# Nanobody design against a Streptomycetaceae carrier domain-containing protein

The target is a carrier domain-containing protein from Streptomycetaceae.

Target sequence: MKVEEVVRCLLTDKFGVDASDIESHVPLRRLRMDSLALEELRLLVEERLDVDLDAVELTSRDTVGHLLGAVQSAARNGGTA

Starting nanobody, numbered sequentially along the chain: QVQLQESGGGLVQAGGSLRLSCTTSGFTSNRYAISWFRQAPGEEREFVGEIKWRTGNTRYADSVKGRFTISRDNAKNTFYLQMNSLKTEDTAVYYCARFYGIYSGGVISYVFDPWGQGTQVTVSS

Modelled complex:
């Protein structure tokens, strides 16, 4: 899997976001992700995927695509290299 | 159960400093982070910063980066928010909250729970 699938499932199941609204260019603010929700999302992603997002800057102005790319990059860097 | 209690709030002039404390009791396993949030009247709760339990790593909102520092004293089960170079925009009720996992039915769910009751910080110009 599966970064996109985990993130998509979190947005729909935990945060109640309509799946049809989750597209790469959509800003997280448009999904009604306020500061608390974004922090919850960040920590849930970290726990579910065992990734470290501390160096990743995320705000409500960032898009779904930015979030996915950052998480995928963090997942690759979590391996030994 | 597990409780968090903030203290250290008060009135301070712009440019000043305060240190808030978040004292915890009744720790359990599956804890992940302690986070600080703040809320000004009429505003939504805003993330301020967090410290990861396992690593001790900290992260901060851009609005406070370089001015606020989170630390912990494991012997006292206390987390601190050191606030320097305070601005009037920092006026808010400050909350600490624990992010931890609840394991139920073979599924782990993470939540911010518990929350402290909040401590008022007022920065005058």
């Amino acid at each position: 899997m599966k970064v996109e699938e985990v993130v998509r499932c979190l947005l729909t199941d935990k945060f109640g976001v309509d799946a049809s609204d989750i597209e790469s260019h959509v800003p997280l603010r448009r999904l009604r992700m306020d500061s608390l929700a974004l922090e919850e999302l960040r920590l849930l992603v970290e726990e579910r995927l065992d990734v470290d997002l501390d160096a990743v800057e995320l705000t409500s102005r960032d898009t779904v695509g930015h979030l996915l790319g950052a998480v995928q990059s963090a997942a690759r860097n979590g391996g030994t290299a | 159960q597990v409780q968090l209690q903030e203290s250290g709030g008060g009135l301070v002039q712009a440019g000043g400093s305060l240190r808030l404390s978040c004292t915890t009791s009744g720790f359990t396993s599956n804890r992940y982070a302690i986070s600080w949030f703040r809320q000004a009247p009429g505003e939504e709760r805003e993330f301020v910063g967090e410290i990861k339990w396992r690593t001790g790593n900290t992260r901060y909102a851009d609005s406070v980066k370089g001015r606020f520092t989170i630390s912990r004293d494991n012997a006292k089960n206390t987390f601190y928010l050191q606030m320097n170079s305070l601005k009037t925009e920092d006026t808010a009720v400050y909350y600490c909250a624990r992010f931890y996992g609840i394991y139920s039915g073979g599924v782990i769910s993470y939540v911010f729970d518990p929350w402290g009751q909040g401590t008022q910080v007022t920065v005058s110009s």

Every structure and ranking here is a prediction from a computed interface, not a measurement.

## 1. Positions 54, 99, 102, 108

The first mutant changes nanobody Arg54 to Ser, Phe99 to Arg, Ile102 to Tyr and Ile108 to Val. It ranks far lower than the start, which remains the working design, and has no reliable pose. Among these residues, only Phe99 in CDR3 makes substantial contact beforehand, against target Glu40, Leu43 and Leu44. A charged side chain may suit those leucines poorly.

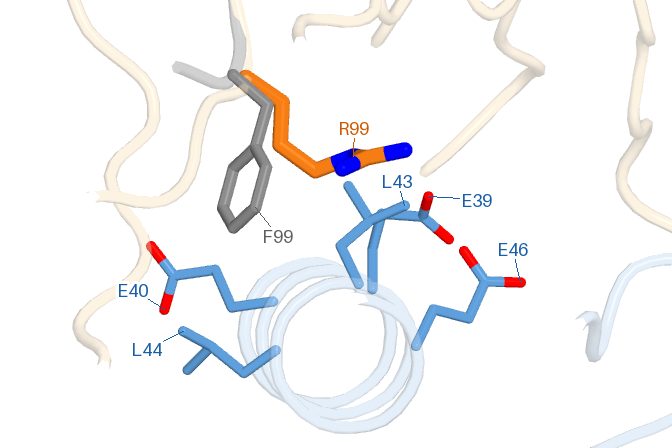
Phe99 to Arg, overlaid on the earlier pose near target Glu40, Leu43 and Leu44, with the old side chain gray, the new one orange and target residues blue. Each close-up shows one of several predicted models, with close polar atoms joined by dashes; the text counts only contacts that most of the models share.

## 2. Positions 32, 59, 108

With Tyr32 to Leu, Arg59 to Glu and Ile108 to Tyr, the nanobody ranks far lower and cannot be placed confidently. In the working design, Tyr32 in CDR1 rests on target Leu43 and hydrogen-bonds to Glu46, while Arg59 in CDR2 forms a salt bridge with target Glu39. A leucine side chain cannot make that hydrogen bond, and glutamate would probably repel Glu39.

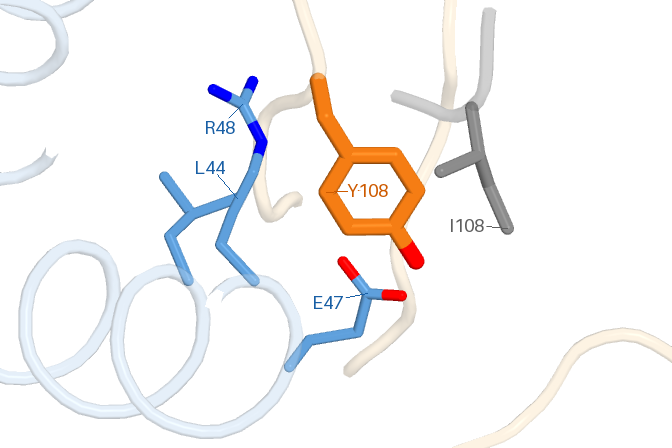
Ile108 to Tyr, overlaid on the earlier pose near target Leu44, Glu47 and Arg48.

## 3. Positions 53, 99, 104, 107

Combining Trp53 to Val, Phe99 to Arg, Ser104 to Arg and Val107 to Ile sends the rank far lower. No dependable pose emerges. Of the replaced residues, only Phe99 touches the target consistently, so suspicion again falls on trading its ring for arginine, although that replacement is not isolated.

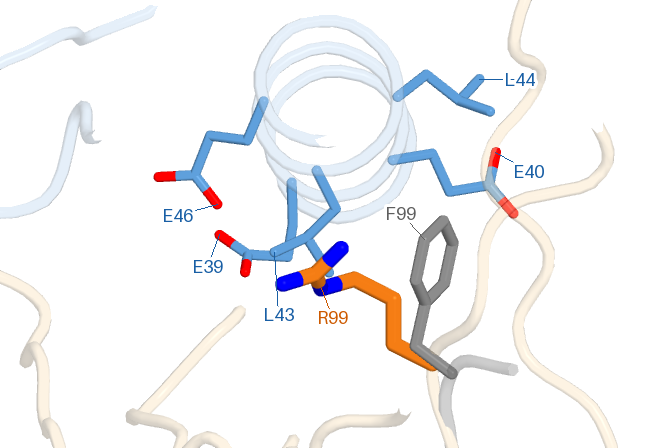
Phe99 to Arg, overlaid on the earlier pose near target Glu40, Leu43 and Leu44.

## 4. Positions 99, 107, 108, 112

This CDR3 mutant carries Phe99 to Gln, Val107 to Ile, Ile108 to Val and Phe112 to Trp. It ranks higher and becomes the working design.

Trp112 covers target Leu36, Glu39, Glu40 and Leu43, as phenylalanine does before it, while Gln99 keeps only the contact with target Leu43. Val108 sits more firmly on target Glu47, and Ile107 brushes target Lys14. A larger ring at 112 and a slimmer residue at 99 may share this helical surface better, but no replacement can take the credit alone.

The pose also shifts. Nanobody Tyr110 reaches target Leu43, and framework Asp62 gains a backbone hydrogen bond with target Glu57, while nanobody Lys52 loses its salt bridge to target Glu46.

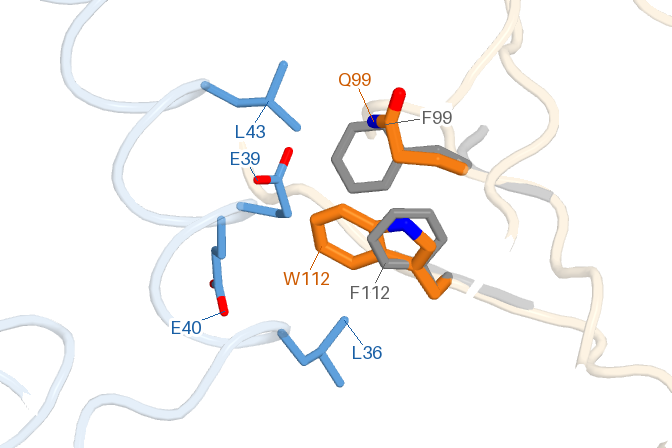
Phe112 to Trp and Phe99 to Gln near target Leu36, Glu39, Glu40 and Leu43, with the old binder overlaid on the new pose.

## 5. Positions 59, 108, 112

Arg59 to Tyr, Val108 to Tyr and Trp112 to Val together rank far lower, leaving the pose uncertain. Tyrosine lacks the charge with which Arg59 pairs with target Glu39. Valine is probably too small to span target Leu36 and Leu43 as tryptophan does.

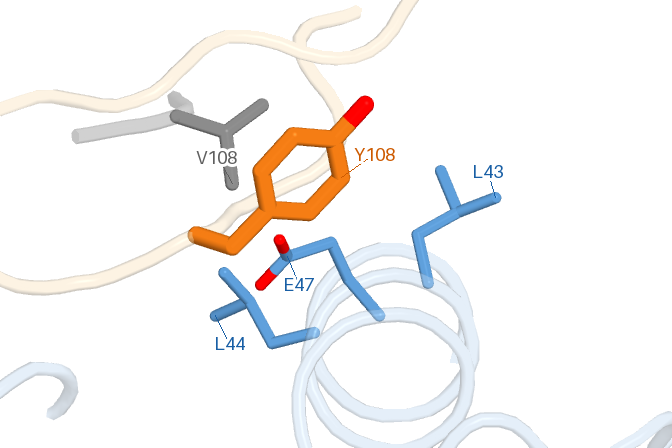
Val108 to Tyr, overlaid on the earlier pose near target Leu43, Leu44 and Glu47.

## 6. Positions 108, 111, 112

The replacements are Val108 to Ile, Val111 to Ile and Trp112 to Phe. The mutant ranks far lower and yields no trustworthy pose. Nanobody Val111 has no regular contact to lose, and the other replacements restore starting residues. Since Phe112 packs against the target in the starting design, its value may depend on its neighbours, perhaps on having Phe99 beside it.

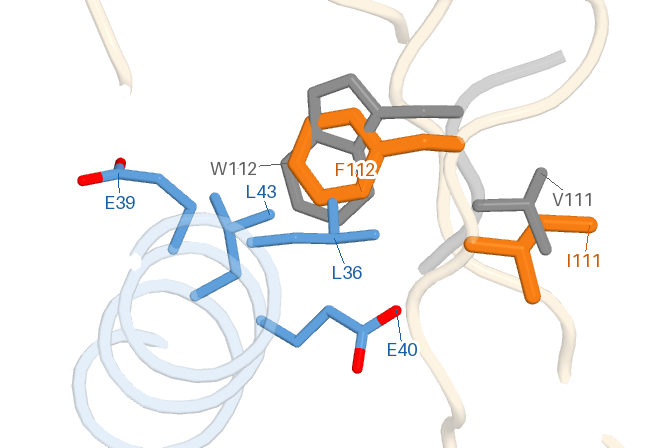
Trp112 to Phe and Val111 to Ile, shown with target Leu36, Glu39, Glu40 and Leu43.

## 7. Positions 54, 104, 109

With Arg54 to Val, Ser104 to Val and Ser109 to Asp, the nanobody ranks higher, and all three are carried forward. Positions 54 and 104 have no lasting target contact before or after. Ser109 in CDR3 has none either, but Asp109 forms a salt bridge with target Lys14. This new pairing of opposite charges is the likeliest source of the gain.

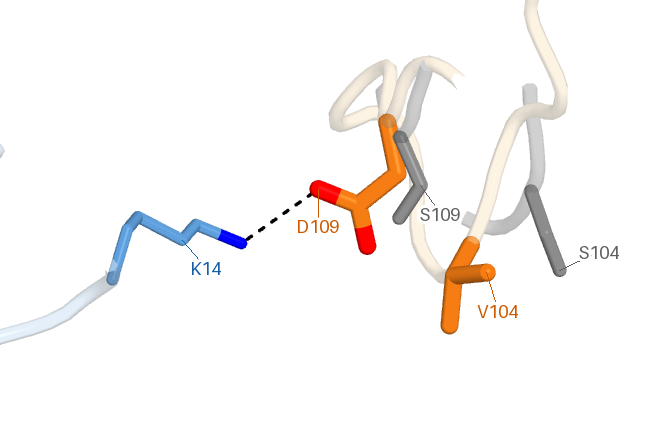
Ser109 to Asp and Ser104 to Val, shown with target Lys14.

## 8. Positions 52, 57, 101

Next come Lys52 to Asn, Asn57 to Ser and Gly101 to Val. The rank is far lower, and the pose is unresolved. Among the old residues, only Lys52 in CDR2 engages the target, through a salt bridge to Asp54 that neutral asparagine cannot make. Valine in place of flexible glycine may also strain CDR3.

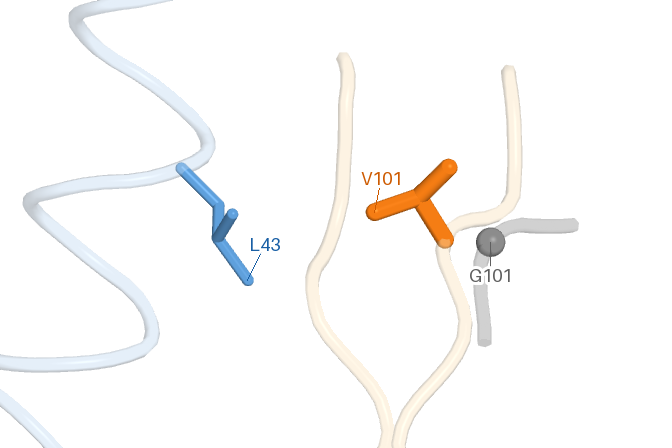
Gly101 to Val, overlaid on the earlier pose near target Leu43.

## 9. Positions 59, 108, 112

A mutant bearing Arg59 to Leu, Val108 to Ile and Trp112 to Ala ranks far lower, with no convincing placement. Leucine cannot keep the salt bridge to target Glu39, and alanine removes the ring that covers target Leu36 and Leu43. Either loss could account for the result.

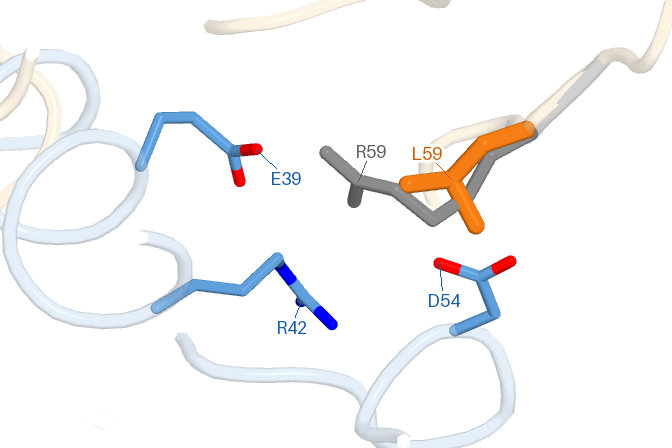
Arg59 to Leu, overlaid on the earlier pose near target Glu39, Arg42 and Asp54.

## 10. Positions 52, 101, 109

Here Lys52 to Asn and Gly101 to Val are joined by Asp109 to Ser. The mutant ranks far lower and finds no reliable pose. It gives up the charges that pair with target Asp54 and Lys14. Because the first two replacements also occur in mutant 8, this says little about Asp109 itself.

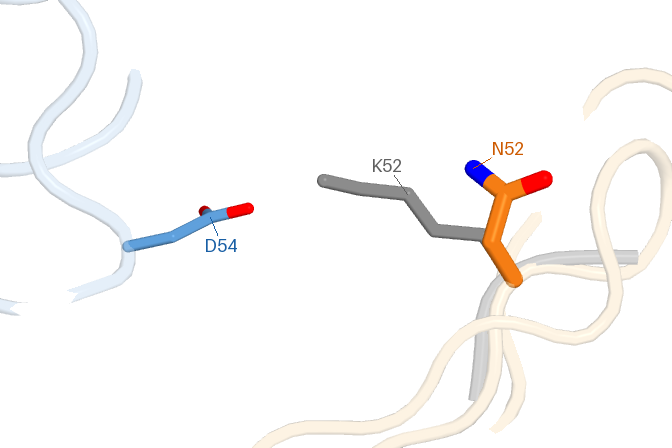
Lys52 to Asn, overlaid on the earlier pose near target Asp54.

## 11. Positions 59, 108, 110, 112

Changing Arg59 to Leu, Val108 to Ile, Tyr110 to Asp and Trp112 to Arg puts the nanobody far lower, without a credible pose. Its Tyr110 normally lies on target Leu43 and Leu44, and its Trp112 on target Leu36 and Leu43. Burying charges against those leucines is probably costly, and the partner for target Glu39 is removed too.

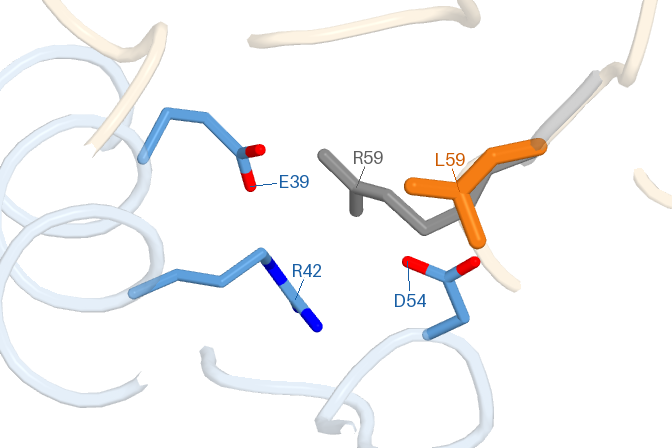
Arg59 to Leu, overlaid on the earlier pose near target Glu39, Arg42 and Asp54.

## 12. Positions 59, 108, 110

Arg59 to Ser, Val108 to Ser and Tyr110 to His give a far lower rank and an uncertain pose. The old residues respectively meet target Glu39, Glu47, and the pair Leu43 and Leu44. Each new side chain is smaller and polar, so the mutant probably sacrifices packing as well as a salt bridge.

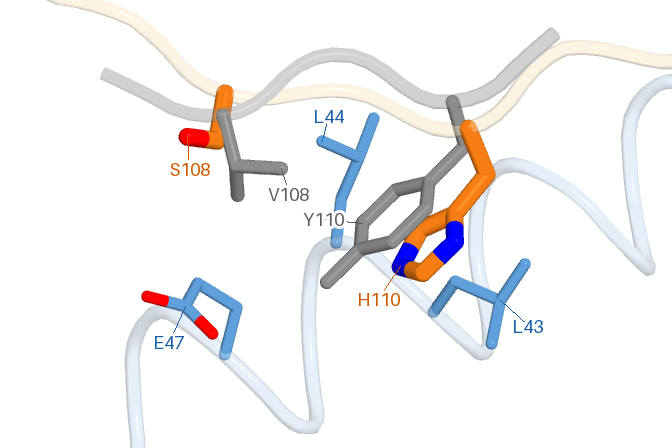
Tyr110 to His and Val108 to Ser, overlaid on the earlier pose near target Leu43, Leu44 and Glu47.

## 13. Positions 99, 107, 112

This mutant combines Gln99 to Leu, Ile107 to Val and Trp112 to Phe, and it ranks lower. Phe112 keeps target Leu36, Glu39 and Glu40 but loses Leu43. Leu99 retains target Leu43 and extends to Glu39 and Glu40. Leucine may partly compensate for the smaller ring, which would fit a milder decline than in mutant 6.

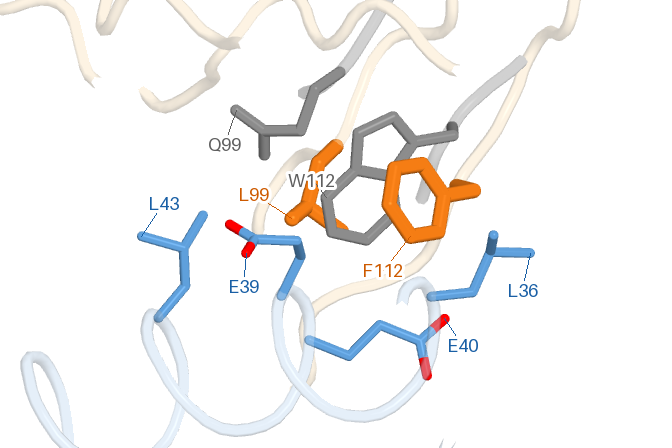
Trp112 to Phe and Gln99 to Leu, shown with target Leu36, Glu39, Glu40 and Leu43.

## 14. Positions 33, 101, 110, 111

With Ala33 to Gly, Gly101 to Val, Tyr110 to Phe and Val111 to Thr, the rank is far lower. Yet Phe110 keeps target Leu43 and Leu44, adding Glu40 and a backbone hydrogen bond to Lys14. Nanobody Val101 and Thr111 newly graze target Glu47 and Glu40, respectively. These contacts do not explain the drop, though Val101 also appears in low-ranking mutants 8 and 10.

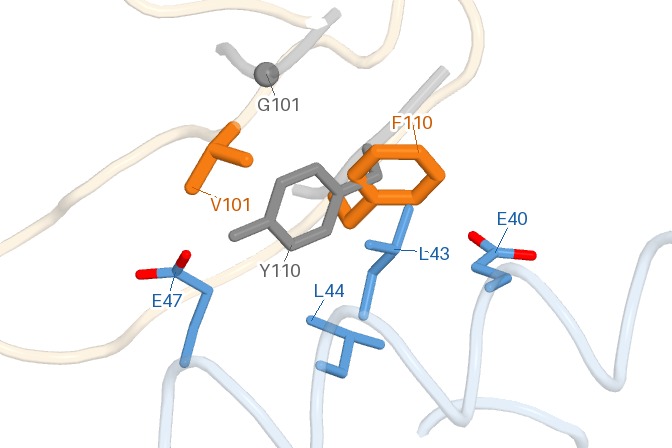
Tyr110 to Phe and Gly101 to Val, shown with target Glu40, Leu43, Leu44 and Glu47.

## 15. Positions 31, 101, 111

Arg31 to Lys, Gly101 to Ala and Val111 to Ile together rank higher and enter the working design. None of these CDR1 and CDR3 positions holds a steady target contact before or after, so the contacts leave the gain unexplained. An effect on loop shape is possible.

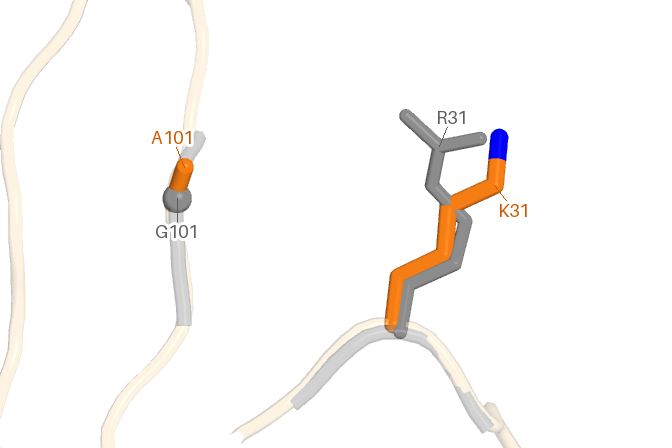
Arg31 to Lys and Gly101 to Ala, with no target residue near enough to draw.

## 16. Positions 103, 109, 110, 112

The mutant with Tyr103 to His, Asp109 to Tyr, Tyr110 to Ile and Trp112 to Leu ranks far lower and has no dependable pose. It removes the charge paired with target Lys14 and the rings over target Leu36, Leu43 and Leu44. Isoleucine and leucine are hydrophobic, but may lack the breadth this surface needs.

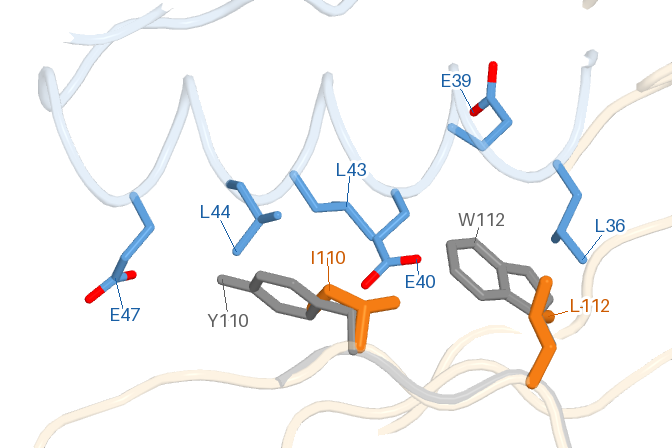
Tyr110 to Ile and Trp112 to Leu, overlaid on the earlier pose near target Leu36, Leu43 and Leu44.

## 17. Positions 31, 99, 108, 109

Lys31 to Thr, Gln99 to Arg, Val108 to Arg and Asp109 to Ala produce a far lower rank. Arg99 still rests on target Leu43. Where Val108 makes only glancing contact, Arg108 gains a salt bridge to target Glu47 and a backbone hydrogen bond to Lys14. Ala109, however, loses the salt bridge to that lysine. This loss, or the charge at 99, may outweigh the additions.

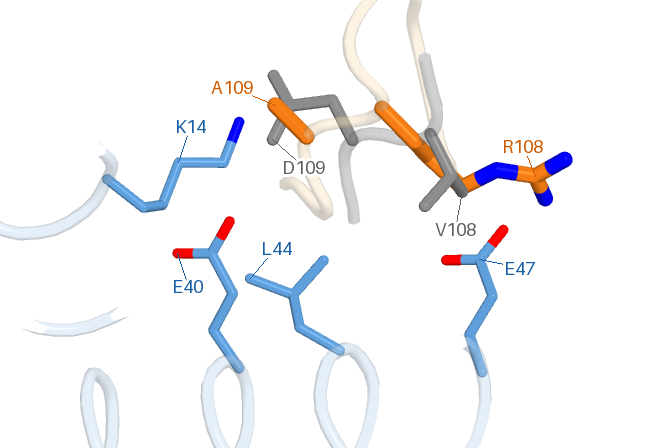
Val108 to Arg and Asp109 to Ala, shown with target Lys14, Glu40, Leu44 and Glu47.

## 18. Positions 109, 110, 112

After Asp109 to Lys, Tyr110 to Val and Trp112 to Ile, the nanobody ranks far lower and cannot be positioned reliably. Lysine would put a positive charge near target Lys14, turning attraction into repulsion. The short, branched residues probably cover the target's leucines less well than the rings do.

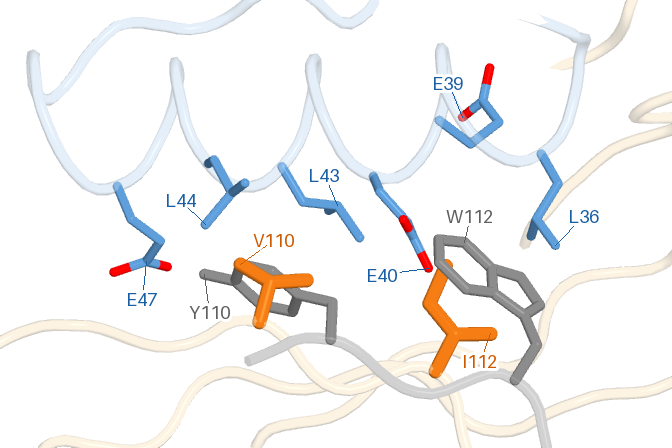
Trp112 to Ile and Tyr110 to Val, shown with target Leu36, Leu43 and Leu44.

## 19. Positions 99, 108, 110, 112

This mutant introduces Gln99 to Tyr, Val108 to Tyr, Tyr110 to Trp and Trp112 to Tyr. It ranks far lower, with its pose undetermined. Enlarging positions 99, 108 and 110 may crowd target Leu43 and Leu44, while position 112 loses its broad indole ring. Aromatic character alone appears insufficient.

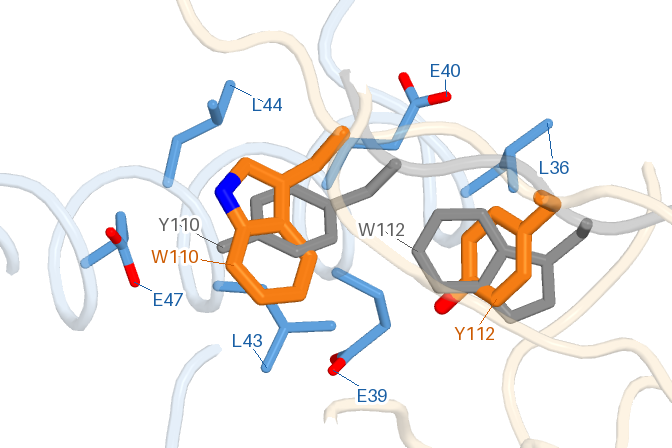
Trp112 to Tyr and Tyr110 to Trp, shown with target Leu36, Leu43 and Leu44.

## The final design

The best design is mutant 15, which also carries the replacements from mutants 4 and 7. It ranks far higher than the start, and its interface is predicted with moderate confidence.

Final sequence: QVQLQESGGGLVQAGGSLRLSCTTSGFTSNKYAISWFRQAPGEEREFVGEIKWVTGNTRYADSVKGRFTISRDNAKNTFYLQMNSLKTEDTAVYYCARQYAIYVGGIVDYIWDPWGQGTQVTVSS

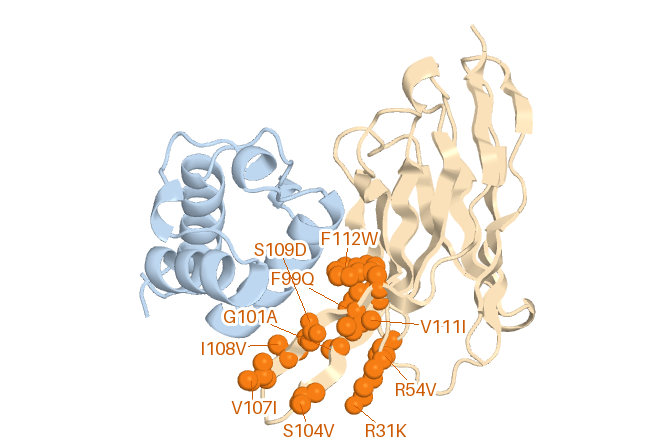
The whole final complex, with the target pale blue, the binder pale orange and side chains that differ from the start as orange spheres.

## What this target wants

The predictions favor broad aromatic side chains over the target's helical Leu36, Leu43 and Leu44, specifically nanobody Trp112 and Tyr110, with neutral Gln99 beside them. The framework extends this surface: its Phe37 and Trp115 meet target Leu36, and its Phe47 lies on target Glu39 and makes a backbone hydrogen bond with Ser35.

Around that patch, they favor a positive Arg59 on the nanobody for target Glu39 and a negative Asp109 for target Lys14. Small residues, alanine at 101 and valine at 108, accompany the best rank.

They disfavor shrinking or charging positions 110 and 112, removing or reversing either salt bridge, placing arginine at 99 or valine at 101, and crowding CDR3 with extra rings. Every mutant changes several residues, so these preferences are inferred from combinations.